# Designing a minibinder against a MerR-type domain

The target was an HTH merR-type domain-containing protein from Actinomycetes.

Target sequence: MTTETLERDLTVSEVAEGAEVSISAVRFYEKHGLVSASRTSGNQRRFDRAAPCRIRVARVAQRIGMTVGEIRELLALLPEGEAPQPEHWVALYDAILDEGQRRVRILQRAMSDIMTGGKLCEVPVNDAEPTPRRVVPAR

Starting binder sequence: SYKDEIIKGMFDITTSMNFTLIDRDEAEIIRLLMKELGLTEEQAKAAFAQLKKIVHQYFDAHDDEEEHDEEEFEAWMLERIDDFVEKVKAEAAQ

Here is the predicted structure of the unmutated complex.
């Protein structure tokens, strides 16, 4: 077997430090299936060295508004128990970027609808409402 | 005391899920380290990193617990906070 199997040596605090999140955040991500841990005989979590990166990806995805379930599906693209290759990380970064751009476009359209002052509700037609932007008036 | 404030703040930081409040609380502790120990910002950030490692020892040892008892954590830290402060002051004097 030439594929490297990742050992599970990292404690919860080592993952938290590497991912720059709280210990509670690491435990939350493990509880919700975004990272995996084995348990010692003392019932303490042990993570592989890919766990901090998985959490960094999850944190970015959360910041753009993805739900925990959406992030879990995204992270399922990574191999289980083996070191992810660069192309796996690139695929995740591209997917997150595409989703973020999609959400930006949605927000921009919502803001445009508000700024044009159109029919946001069932009030009477805005026949007295000025155009938000006007051309330079004639001299 | 400022030591009690630091210990309580570290518990809140370590157990919080709110990234914005974590950043604010970290800045507050760094400010306390600067004020109470006479440290530069760079020194206080380095001291905070050392403090975090000490705190993490507790939580790693208690990772089997579903919830953590704040009073137990505070008692554990009170046994260690003075040595931490002395080490930080000695390093700052170099």
């Amino acid at each position: 077997m030439t594929t490297e199997t990742l050992e599970r040596d990292l404690t919860v605090s080592e993952v938290a430090e590497g991912a720059e999140v709280s210990i509670s955040a690491v435990r939350f991500y493990e509880k919700h299936g975004l990272v995996s841990a084995s348990r010692t005989s003392g019932n303490q979590r042990r993570f592989d060295r890919a766990a901090p990166c998985r959490i960094r990806v999850a944190r970015v995805a959360q910041r753009i508004g993805m739900t925990v379930g959406e992030i879990r599906e995204l992270l399922a693209l990574l191999p289980e128990g083996e070191a992810p290759q660069p192309e796996h990380w690139v695929a995740l970064y591209d997917a997150i970027l595409d989703e973020g751009q999609r959400r930006v476009r949605i927000l921009q359209r919502a803001m445009s609808d508000i700024m044009t002052g159109g029919k946001l509700c069932e009030v009477p037609v805005n026949d007295a409402e000025p155009t938000p932007r006007r051309v330079v008036p004639a001299r | 005391s400022y030591k009690d404030e630091i210990i309580k703040g570290m518990f809140d930081i370590t157990t919080s899920m709110n990234f914005t409040l974590i950043d604010r609380d970290e800045a507050e502790i760094i400010r306390l380290l600067m004020k109470e120990l006479g440290l530069t910002e760079e020194q206080a950030k380095a001291a905070f990193a050392q403090l975090k490692k000490i705190v993490h020892q507790y939580f790693d040892a208690h990772d089997d617990e579903e919830e953590h008892d704040e009073e137990e954590f505070e008692a554990w830290m009170l046994e260690r906070i003075d040595d931490f402060v002395e080490k930080v002051k000695a390093e700052a004097a170099q």

All structures and outcomes here come from computational predictions of the binding interface, not from measurements.

## The first loop and the acidic patch

Relative to the starting binder, our first template, S to P at position 16 plus M to Q at position 17 made the predicted interaction far weaker. Binder S16 had made a backbone hydrogen bond to target S22, while M17 lay against target S24, A25 and F28. The variant could not be placed reliably, and either edit might have been responsible.

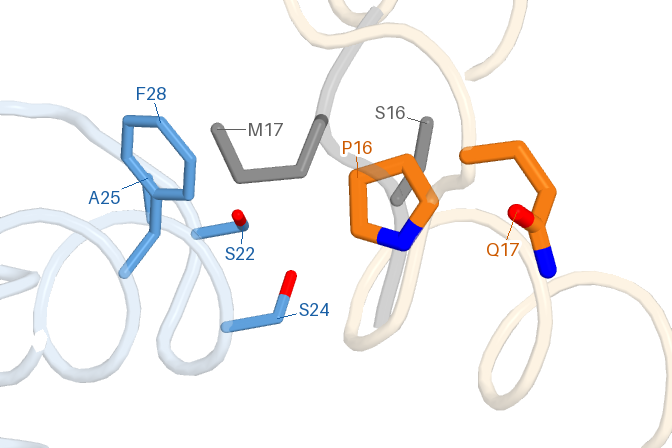
Binder edits S16P and M17Q beside target S22, S24, A25 and F28, with old side chains gray, new ones orange and target residues blue. In every panel, a dashed line is a polar contact in that particular model; the text counts only contacts that most of the models share.

With D to E at position 63, the binder was predicted to hold the target far less firmly. Binder D63 had nestled among target V12, Q44 and R45, hydrogen-bonding with R45 and forming salt bridges to R27 and R45. Glutamate kept the charge yet gave no dependable pose, suggesting that side-chain length mattered.

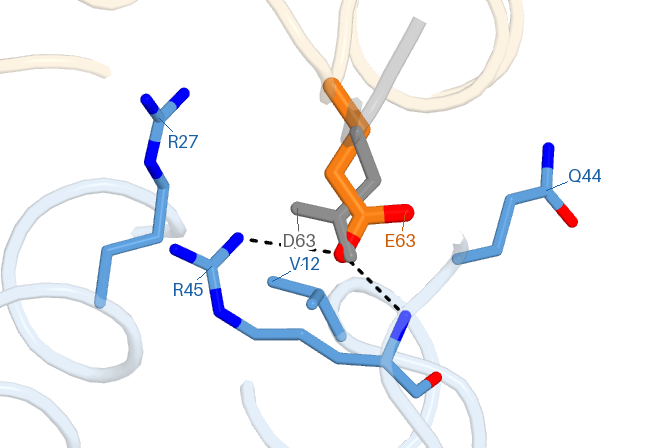
Binder D63E beside target V12, R27, Q44 and R45.

The outcome of F to R at position 19 with D to P at position 60 was a large predicted loss of binding. Binder F19 had touched target V21 and R59, and D60 had hydrogen-bonded to target T11, S13 and Q44. No reliable complex emerged. Proline lacks a carboxylate and can distort helices, though its effect was not isolated.

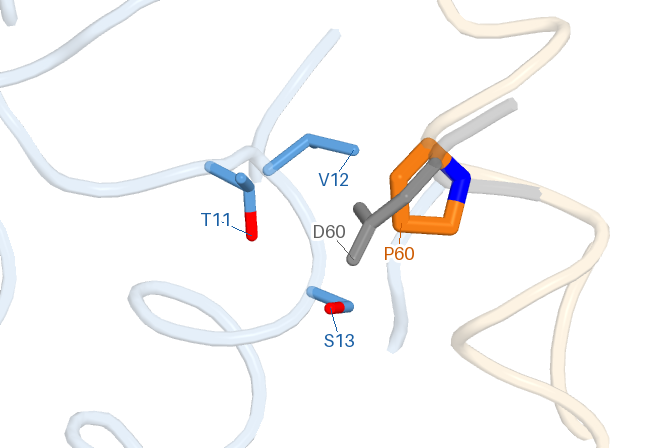
Binder D60P, laid onto the earlier design's pose, beside target T11, V12 and S13.

Changing K to H at position 53 left the binder about equally good in the prediction. Neither side chain, on the binder's third helix, kept steady contact with the target. The template was retained.

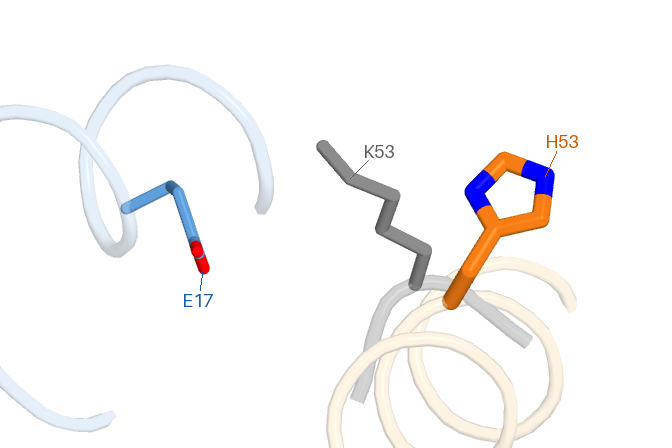
Binder K53H near target E17.

With D to E at position 60 alone, binding was expected to be far poorer. The binding pose became uncertain. The short aspartate probably set its carboxylate at just the distance needed for the hydroxyls of target T11 and S13.

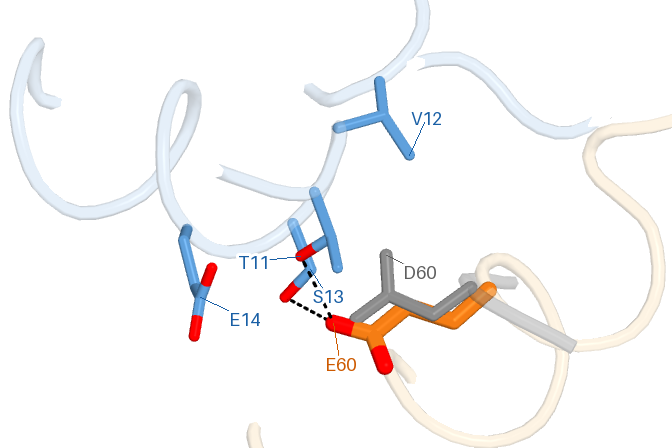
Binder D60E beside target T11, V12, S13 and E14.

In the variant with M to K at position 17, K to Q at position 53 and D to F at position 63, the modelled hold was far weaker. No trustworthy pose remained. Putting a charge beside target F28 and removing the acid facing target R45 were both plausible causes.

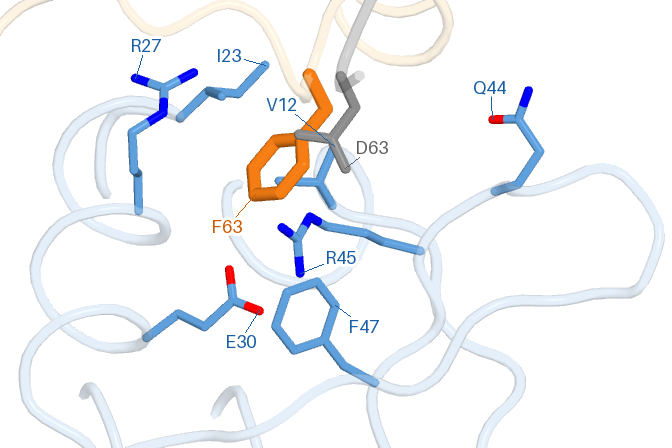
Binder D63F amid target V12, I23, R27, Q44 and R45.

## The third helix and its adjoining loop

Relative to the template, H to Y at position 56 made the predicted interaction stronger. Both rings rested against target S13 and I23, but the larger tyrosine may have covered that surface better. Binder K52 also gained a salt bridge to target E17. This variant became the template.

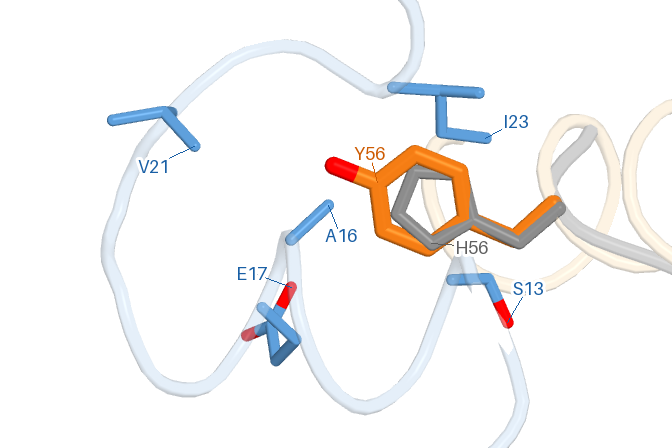
Binder H56Y beside target S13, E17 and I23.

With D to N at position 64, the binder was predicted to hold on about as firmly. Both residues leaned against target N43, so charge seemed dispensable in this loop position. The template kept D64.

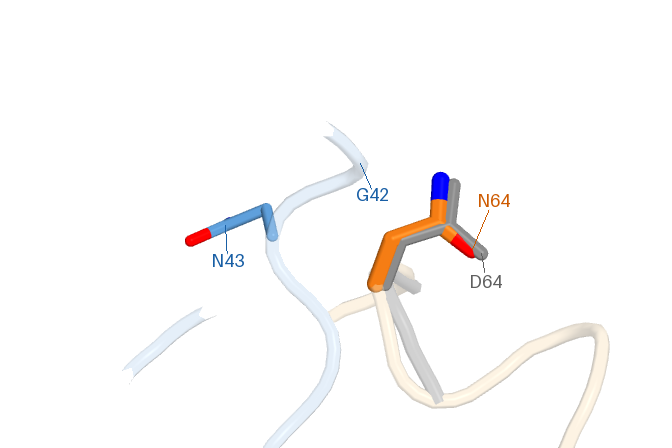
Binder D64N beside target G42 and N43.

The outcome of Y to K at position 56 was a large computed loss of binding, and the binder's placement became uncertain. Although target E17 offered an opposite charge nearby, flexible lysine was probably a poor substitute for a ring against target S13 and I23.

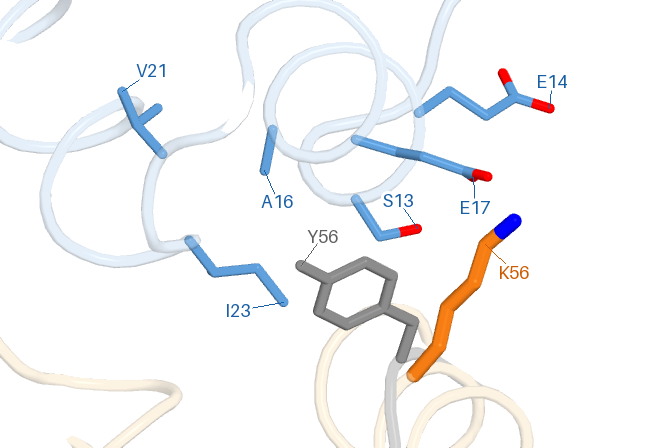
Binder Y56K beside target S13, E17 and I23.

Combining I to D at position 13, Y to S at position 56 and D to H at position 60 left a far weaker predicted binder, without a credible pose. Binder I13 had only grazed target S22. The other edits removed the ring and the carboxylate flanking target S13, making them likelier causes.

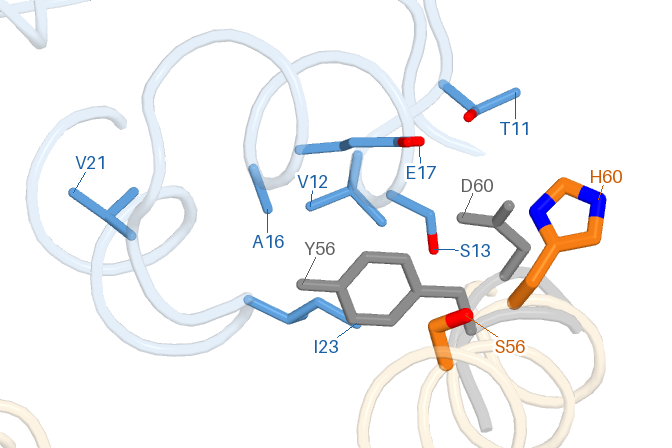
Binder D60H and Y56S beside target T11, S13, E17 and I23.

With K to D at position 53 and E to D at position 66, binding was expected to be far poorer. No reliable complex was found. Binder K53 had lacked a steady partner, and E66 had made a backbone hydrogen bond to target R27. The old contacts did not explain the result, though an acid at 53 might repel target E17.

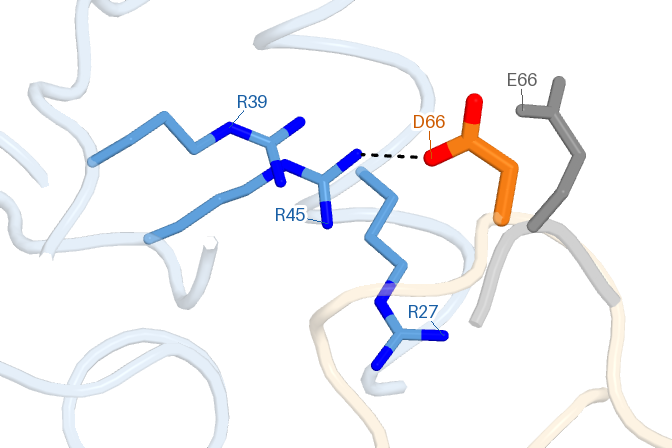
Binder E66D near target R27, R39 and R45.

## Around target I23, R27 and F28

In the variant with T to N at position 14 and H to Y at position 68, the modelled hold was stronger. Binder N14, on the first helix, preserved contact with target I23 and backbone pairing with target I23 and S24. Y68 kept a hydrogen bond to target R27 and added packing against I23 and R27. That plausibly outweighed the loss of salt bridges from binder K52 to target E17 and binder D63 to target R27, although neither edit was tested alone. Both entered the template.

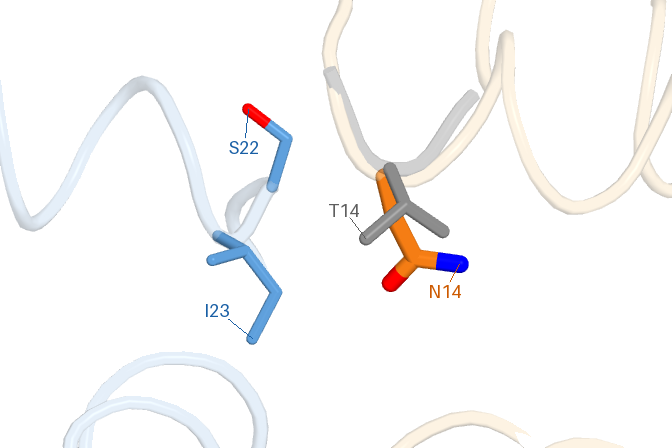
Binder T14N beside target S22 and I23.

Relative to this template, Y to K at position 68 made the predicted interaction far weaker. The ring's packing and hydrogen bond gave way to a positive charge near target R27, which presumably repelled it. Binder N14 also lost its grip on target I23, and binder Y56 its contact with target E17.

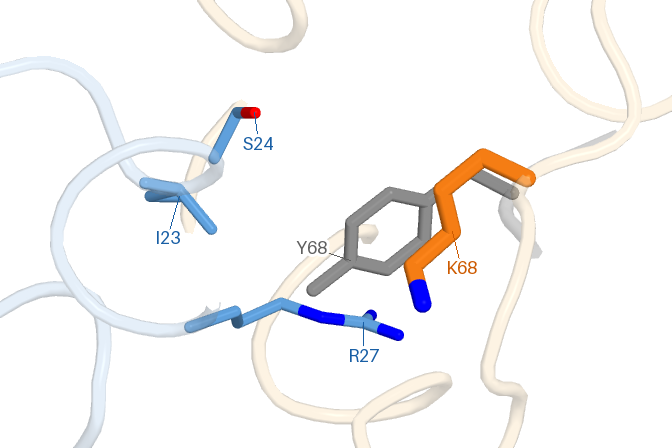
Binder Y68K beside target I23, S24 and R27.

With D to S at position 12, M to L at position 17 and F to P at position 19, the binder was predicted to hold the target more firmly. Binder position 12 had no steady partner before or after. L17 covered target S24, A25 and F28 as methionine had, while P19 gave up phenylalanine's contacts with target V21, A25 and R59. The contacts did not explain the gain, and all three edits entered the template together.

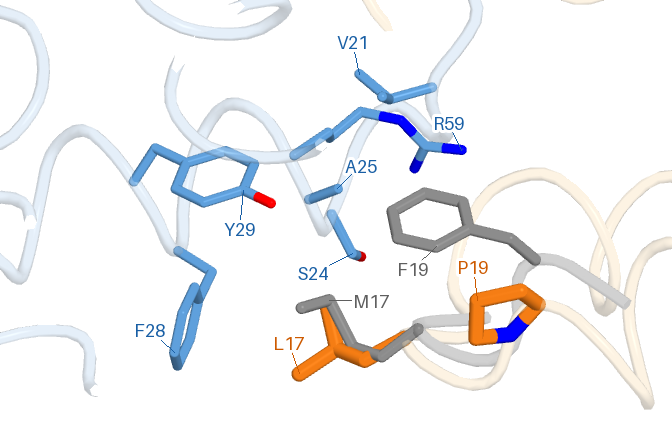
Binder M17L and F19P near target V21, S24, A25, F28 and R59.

The outcome of S to P at position 16, D to T at position 23 and R to K at position 24 was a predicted loss of binding. Binder P16 touched target S22 but lost the backbone hydrogen bond. T23 stayed clear of the target, and K24 just brushed target E20, V21 and S22. The loop seemed to shift, perhaps because of proline: binder T15 lost its bond to target S24, and L17 left target S24 and A25. Binder P19 reached target S24 and F28, and binder T20 reached F28, apparently without compensating.

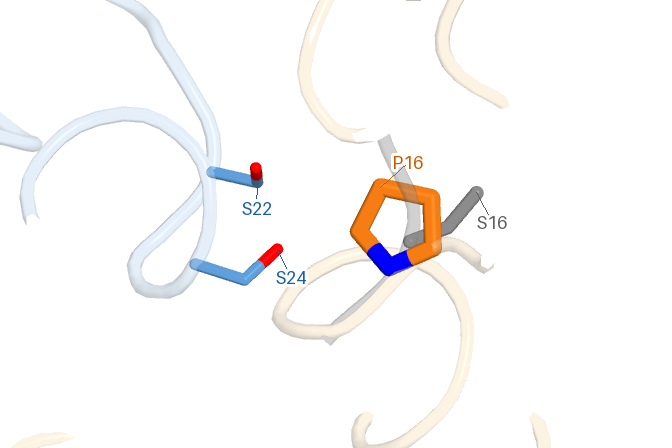
Binder S16P beside target S22 and S24.

## Across the binding face

Combining N to M at position 14, A to E at position 61 and E to D at position 66 left a weaker predicted binder. Binder M14 and D66 preserved their predecessors' contacts with target I23, S24 and R27. E61 lost alanine's backbone hydrogen bond to target Q44 and scarcely met that residue, making it the leading suspect.

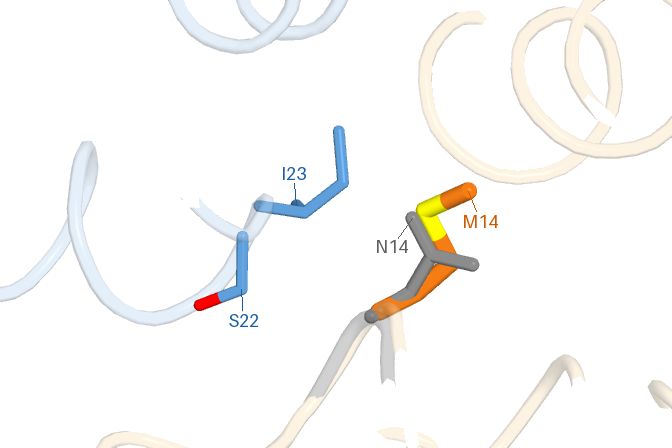
Binder N14M beside target S22 and I23.

With T to S at position 15, Y to A at position 56 and D to Y at position 63, binding was expected to be far poorer. The variant found no dependable placement. Serine could in principle retain the backbone bond to target S24, so losing the ring against target I23 and the acid facing target R45 seemed more important.

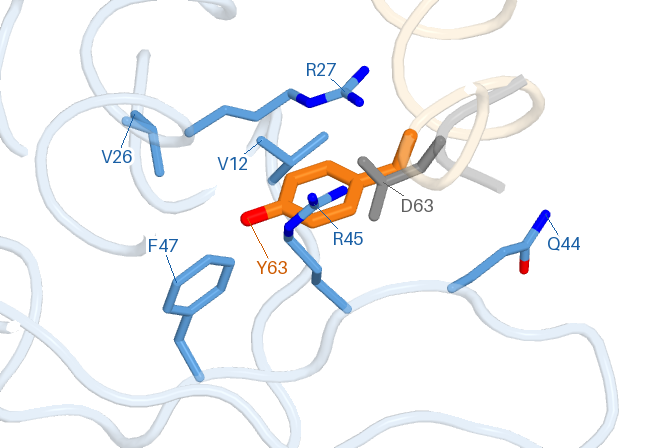
Binder D63Y, laid onto the earlier design's pose, near target V12, R27, Q44 and R45.

In the variant with K to Y at position 53, A to R at position 61 and Y to V at position 68, the modelled hold was far weaker. Binder K53 had by then formed a salt bridge to target E17, which tyrosine lost. R61 kept the backbone bond to target Q44. V68 lost target I23 and only skimmed target R27, probably being too small. New bonds from binder K52 and Y56 to target E17, and from binder N14 to target S24, did not make up the difference.

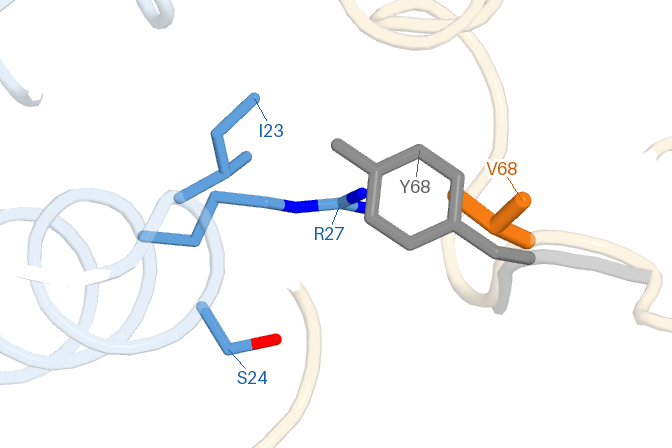
Binder Y68V beside target I23, S24 and R27.

## What the target wants

The best design was the template carrying binder S12, N14, L17, P19, Y56 and Y68, predicted to bind far better than the start.

Final binder sequence: SYKDEIIKGMFSINTSLNPTLIDRDEAEIIRLLMKELGLTEEQAKAAFAQLKKIVYQYFDAHDDEEEYDEEEFEAWMLERIDDFVEKVKAEAAQ

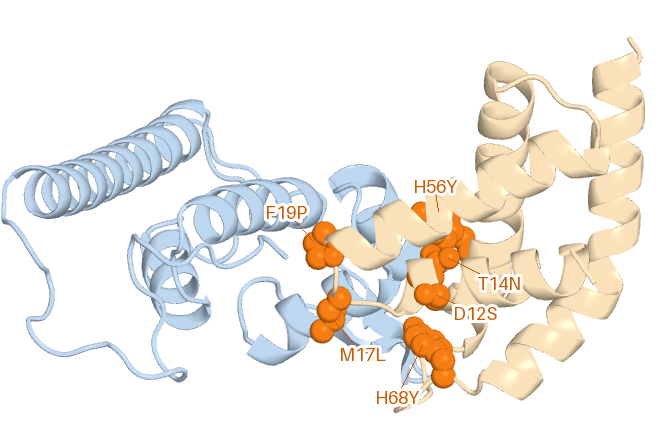
The final complex, with the target pale blue, the binder pale orange and side chains that differ from the start as orange spheres.

The predictions favored aspartate at binder position 60, facing target T11 and S13, and at 63, facing target R45. They favored tyrosines at binder positions 56 and 68, which joined binder F59 around target I23, and a hydrophobic residue at 17 against target F28. Backbone hydrogen bonds tied binder positions 14 to 16 to target S22, I23 and S24, binder A61 to target Q44, and binder E65 and E66 to target R27.

The clearest edits to avoid in the binder were glutamate at 60 or 63 and lysine at 56 or 68. Proline at 16 and small residues in place of either tyrosine also looked unfavorable, though they appeared only alongside other edits.